Interviewer: How does a small helical binder grip a surface where exposed hydrophobic side chains lie among lysines and arginines? That is the problem at this site on a gammaproteobacterial thiol-disulfide isomerase, or thioredoxin.

The target sequence is: MSQNFRNKLMCIGLLIGCIFNSYADQAKSAAADFTLKSQSGENLRLQEMRGEVVLINFWASWCGPCRQEMPYLEKIQQKYHDLGFTVLGINVEEDSTAAKALLKELSVSFPILFDDKNTVSEMYKVDAMPMTVLVDRDGYQRYLHRGYQSGDEVKYQKIIKALLRE

The starting binder is: QHHQDEEDDEMEEMAEELLERLKRIYKEKRRRFRRGGGNPQDELELAMLLNIIIDIADVIEEFEQRRRRRRRRQ

Designer: Every structure and binding effect here is a prediction, not a measurement. The binder's first helix sets Y26 against target L83 and K27 against target D82. On its second helix, L50, I53 and I54 supply nonpolar contact, while N51, D55, D58 and E61 meet the target's basic residues. Each candidate is compared with the parent sequence, the best design up to that point.

Interviewer: Is N51V+D58S bad news for binding?

Designer: Yes, predicted binding suffers badly. Binder N51 hydrogen-bonds to target R165, and D58 forms a salt bridge with target K161. Valine's side chain cannot hydrogen-bond and serine has no charge, which may explain why no reliable pose emerges.

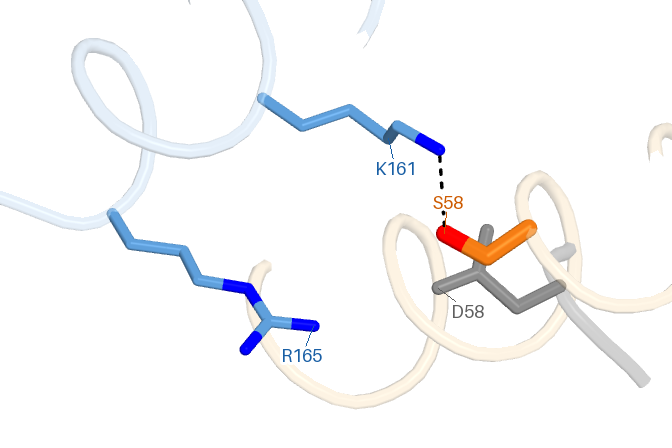
D58S near target K161 and R165, with the old side chain gray, the new one orange and target residues blue. Only one of the repeated predictions is pictured each time, with dashes for its possible hydrogen bonds; the discussion ignores those that don't recur across predictions.

Interviewer: What's the likely effect of R30K+L50I+I53N+D55G?

Designer: Likely a loss in binding. Binder I50 keeps target L164 but loses L83, which polar N53 still touches. G55 gives up the salt bridge to target R165, and K30 sits near the similarly charged target R137. Poorer nonpolar cover of L83 is one possible cause.

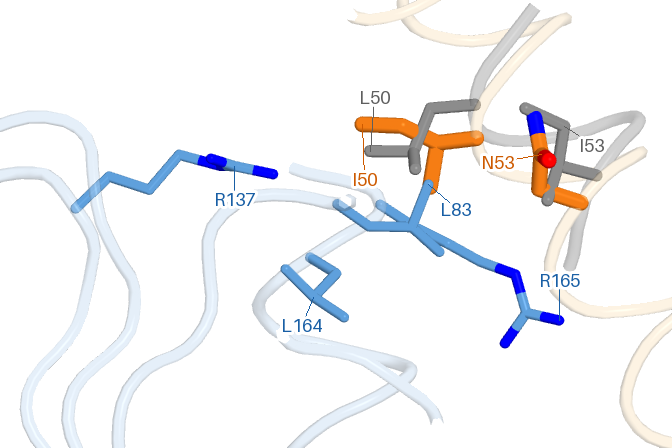
L50I and I53N with target L83, R137, L164 and R165.

Interviewer: What would you expect K23R+Y26F+I53L+D55Y to do to binding?

Designer: Probably weaken it greatly. Binder K23, Y26 and I53 all border target L83, so much of its surroundings changes just as D55's link to target R165 disappears. With no dependable pose, I can't single out a cause.

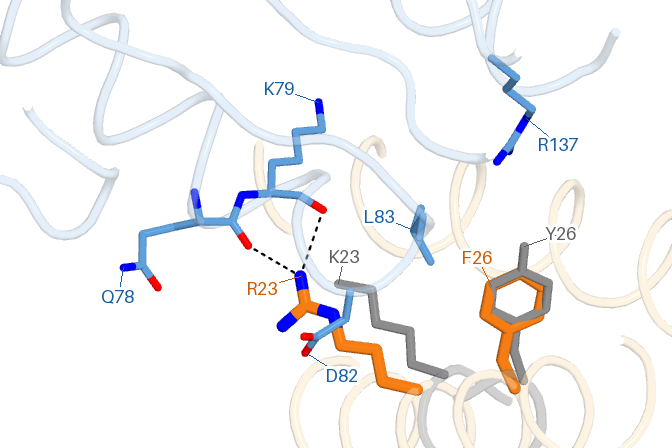
K23R and Y26F with target Q78, K79, D82, L83 and R137.

Interviewer: Does D8I+E61N make this a weaker binder?

Designer: Yes, weaker in the prediction. Binder position 8 stays off the interface. E61 pairs with target K79, whereas neutral N61 finds no lasting partner here, so the lost salt bridge is the likelier cause.

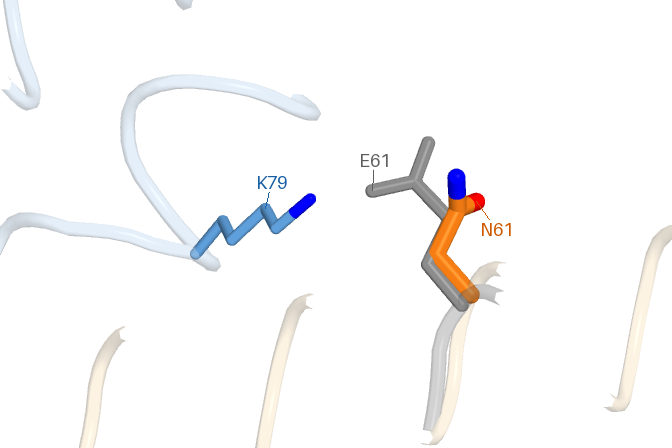
E61N beside target K79.

Interviewer: Does K23D+I54E leave binding unchanged?

Designer: No, computed binding drops sharply, and the pose becomes uncertain. Binder K23 only grazes target K79 and L83, but I54 rests against target K161 and R165. Their charged tips sit on hydrocarbon stems, which plausibly suit isoleucine better than an acid.

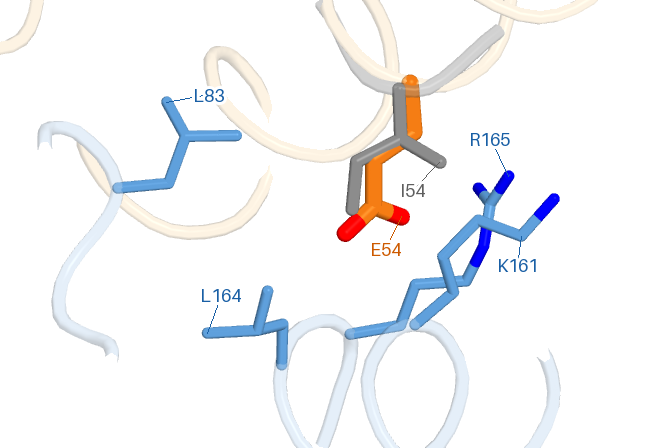
I54E overlaid on the earlier pose, with target L83, K161, L164 and R165.

Interviewer: Does K27R+R34K+I54H+E61D spell trouble?

Designer: Yes, predicted binding is far weaker, with no trustworthy placement. The swaps at binder 27, 34 and 61 preserve charge. I suspect the polar histidine ring replacing I54 against target K161 and R165, though nothing isolates it.

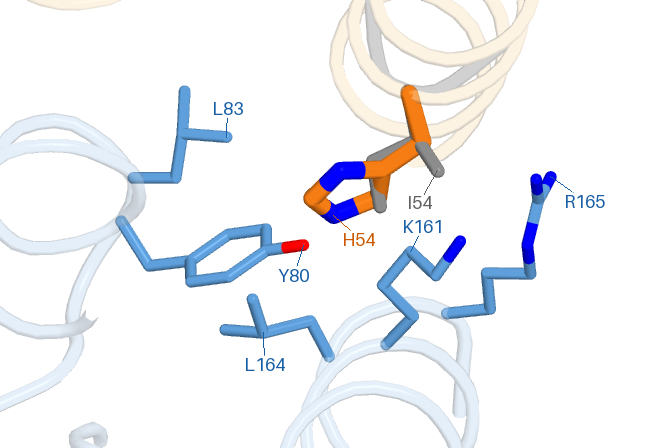
I54H overlaid on the earlier pose, with target Y80, L83, K161, L164 and R165.

Interviewer: What's the likely effect of Y26A+R30A+I54V+E61Y?

Designer: Likely a large loss, and the prediction settles on no pose. The binder loses the ring touching target L83, the charge pairing with target K79, and a carbon at position 54, while R30 has little contact to lose. The damage may be cumulative.

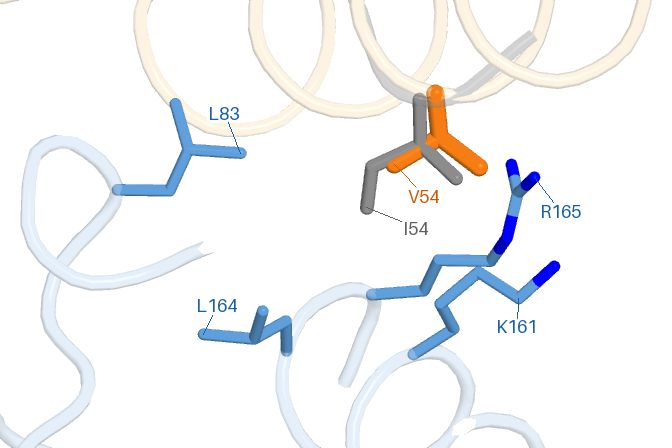
I54V overlaid on the earlier pose, with target L83, K161, L164 and R165.

Interviewer: What do you expect from N51H+E61H?

Designer: Probably much weaker binding, without a credible pose. Mostly neutral histidine is a poor substitute for binder E61 opposite target K79, and its ring may not reproduce N51's hydrogen bond to target R165.

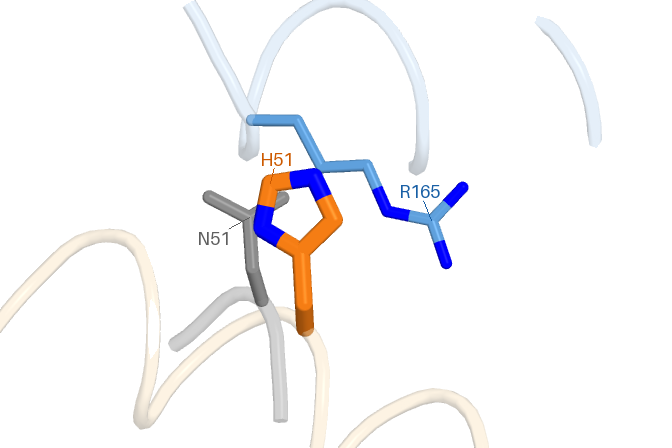
N51H beside target R165.

Interviewer: Would R21I+K27R+G36Q+E61D weaken the binder?

Designer: No, it is predicted to be about equivalent, so the parent sequence stays. Binder R27 and D61 keep the salt bridges to target D82 and K79, while positions 21 and 36 lie off the interface. That tolerance adds to my suspicion of I54H earlier.

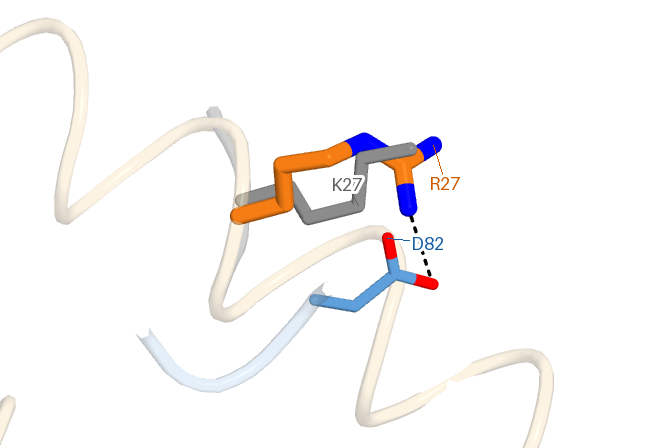
K27R beside target D82.

Interviewer: Is binding unchanged with K27W+R34L+L50M+D55Y?

Designer: No, modelled binding goes down. Binder W27 lies across target D82, L83 and G84 and hydrogen-bonds to D82's backbone, while M50 keeps L83 and L164. But the salt bridges from 27 and 55 vanish, L34 touches nothing, and the pose shifts, taking Y26 off L83. New contacts from binder K23, N51 and D58 apparently don't compensate.

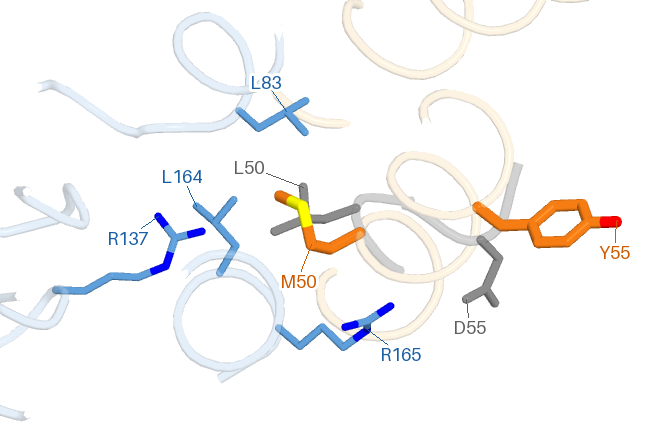
L50M and D55Y with target L83, R137, L164 and R165.

Interviewer: Is D55A+A57I bad news?

Designer: No, good news: predicted binding rises greatly, and this becomes the parent sequence. Binder I57 reaches target Y80, which alanine does not, and K23 now leans on target D82. A55 gives up the salt bridge to target R165. I infer that covering the aromatic ring outweighs that loss, though helix-friendly alanine may help too.

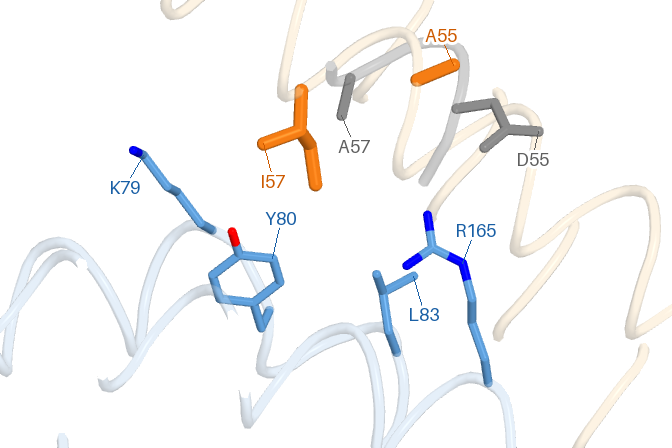
A57I and D55A with target K79, Y80, L83 and R165.

Interviewer: What's the likely effect of K23Y+K27R?

Designer: Likely a loss. Binder K23 now hydrogen-bonds to the backbone of target Q78 and K79. Tyrosine keeps the K79 bond but moves from D82 to L83. Elsewhere, binder R34 loses its bond to target R50's backbone, though Y26 and E61 gain contacts. R27 retains its salt bridge, so K23Y is the likelier cause.

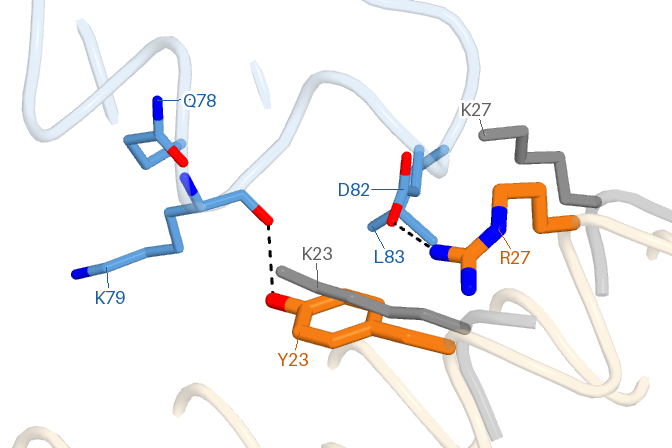
K23Y and K27R with target Q78, K79, D82 and L83.

Interviewer: What might I53K+I54D do to binding strength?

Designer: Probably weaken it severely, with no convincing pose. Both binder isoleucines make nonpolar contacts, one with target L83 and one with K161 and R165. Burying charges there would be costly.

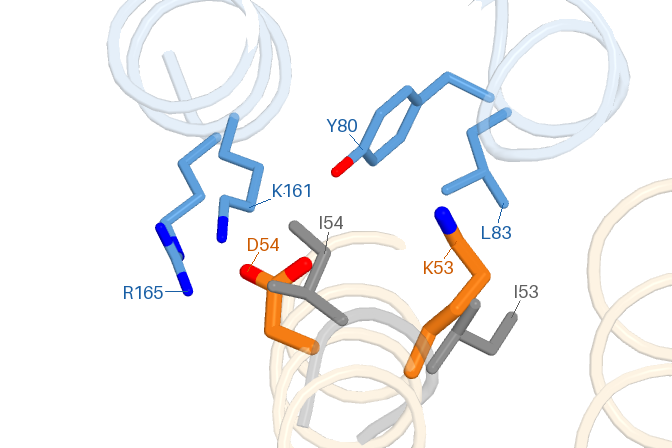
I54D and I53K overlaid on the earlier pose, with target Y80, L83, K161 and R165.

Interviewer: Does R30E+I53P+I54A+I57Y give a weaker binder?

Designer: Yes, far weaker by prediction, and the pose is unresolved. Binder R30 bonds to target G51's backbone but sits near target R137. Any relief from reversing its charge is probably swamped by a helix-breaking proline at 53, a shrunken 54 and a bulky ring facing target Y80.

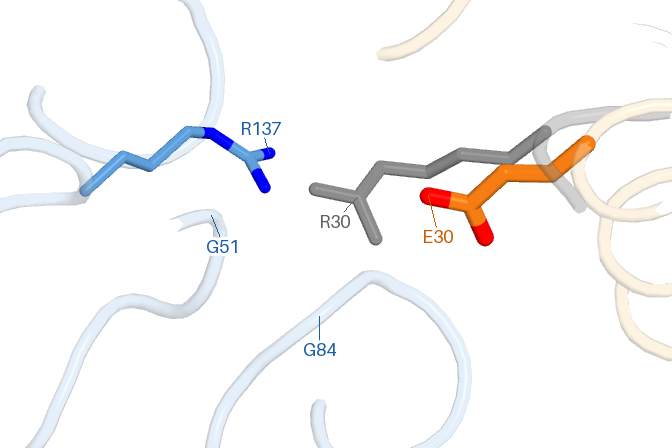
R30E overlaid on the earlier pose, with target G51, G84 and R137.

Interviewer: Does M11Q+I53T+E61N+R72A leave binding unchanged?

Designer: No, computed binding goes up, making this the parent sequence. Binder T53 still touches target L83, and N61 hydrogen-bonds to target K79 and Q157. Binder E64 takes over the K79 salt bridge and R68 pairs with target E153, although K23 and R34 lose backbone bonds to target K79 and R50. Positions 11 and 72 make no contact. E61N appears in an earlier loss, so its value may depend on these surroundings.

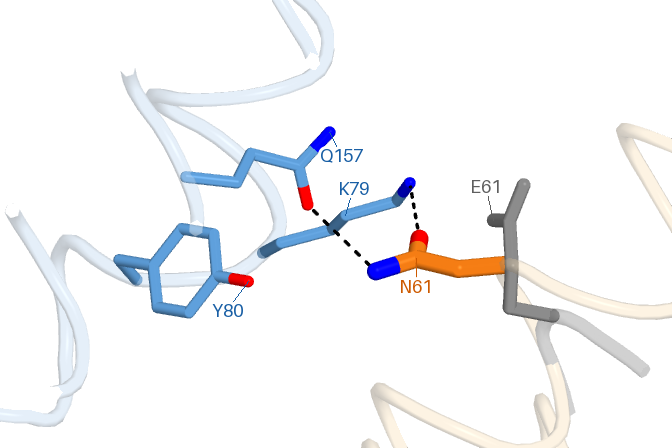
E61N with target K79, Y80 and Q157.

Interviewer: Is I56V+R71E bad for binding?

Designer: No, it's about neutral in the prediction, and the parent sequence stands. Neither binder position has lasting contact with the target, before or after.

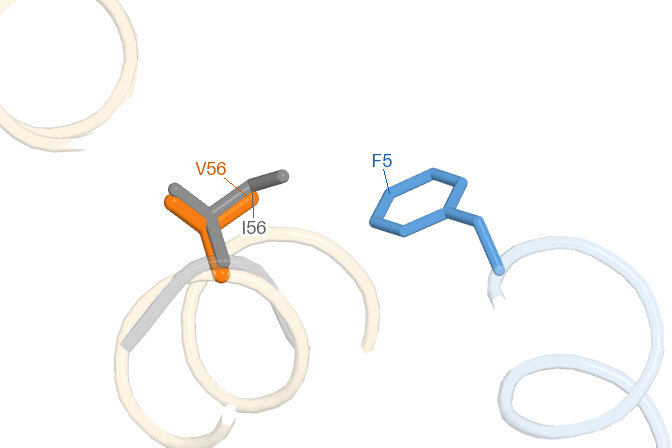
I56V with target F5, the old binder overlaid on the new pose.

Interviewer: What's the likely effect of K27R+N51S+D58A+Q65N?

Designer: Likely a large loss. Binder R27 holds target D82, but S51 only brushes target R165 and A58 cannot pair with target K161. N65 loses a faint contact with target V154, and R68 loses target E153. Like N51V+D58S, this suggests that one or both of N51 and D58 matter.

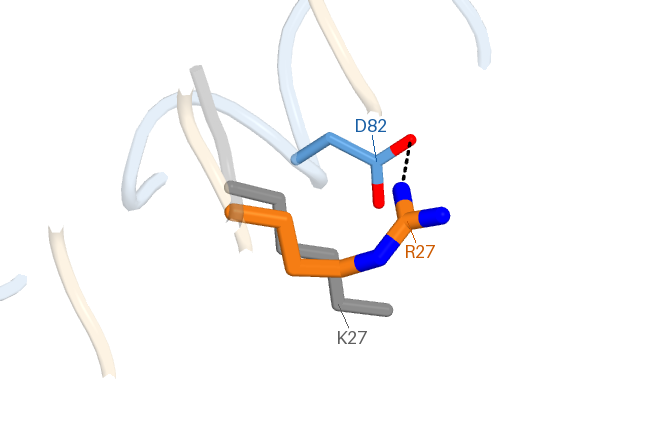
K27R beside target D82.

Interviewer: Which design comes out best overall?

Designer: The one carrying M11Q+I53T+D55A+A57I+E61N+R72A. It is predicted to bind far better than the starting binder, with a confidently modelled interface.

Its sequence is: QHHQDEEDDEQEEMAEELLERLKRIYKEKRRRFRRGGGNPQDELELAMLLNITIAIIDVINEFEQRRRRRRARQ

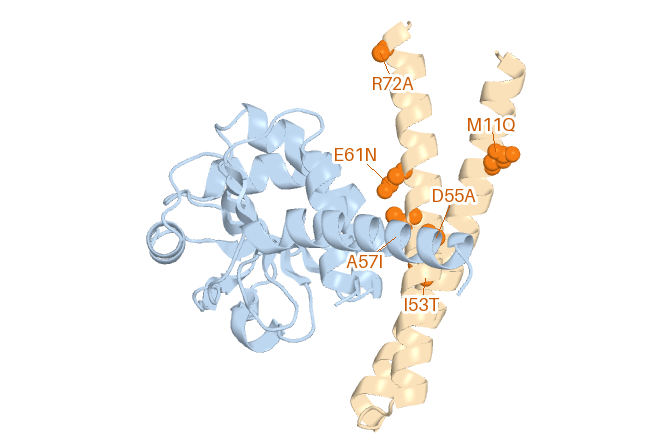
The final complex, with the target pale blue, the binder pale orange and side chains that differ from the start as orange spheres.

Interviewer: So what does this target want from a binder?

Designer: The predictions favor a nonpolar center: binder Y26 and L50 around target L83, I54 against the stems of target K161 and R165, and I57 on target Y80. Position 53 accepts isoleucine or threonine.

Around that center, they favor matched polar partners. Binder K23 and K27 sit by target D82, N51 meets R165, and D58 meets K161. Binder N61 and E64 share target K79, and R68 reaches target E153. The acid at binder 55 appears dispensable, at least alongside I57.

They argue against charge or proline in the center, and against stripping K79 of an acidic partner. Every candidate that replaces I54 or N51 fares far worse, though always with other swaps, so keeping both is the cautious choice.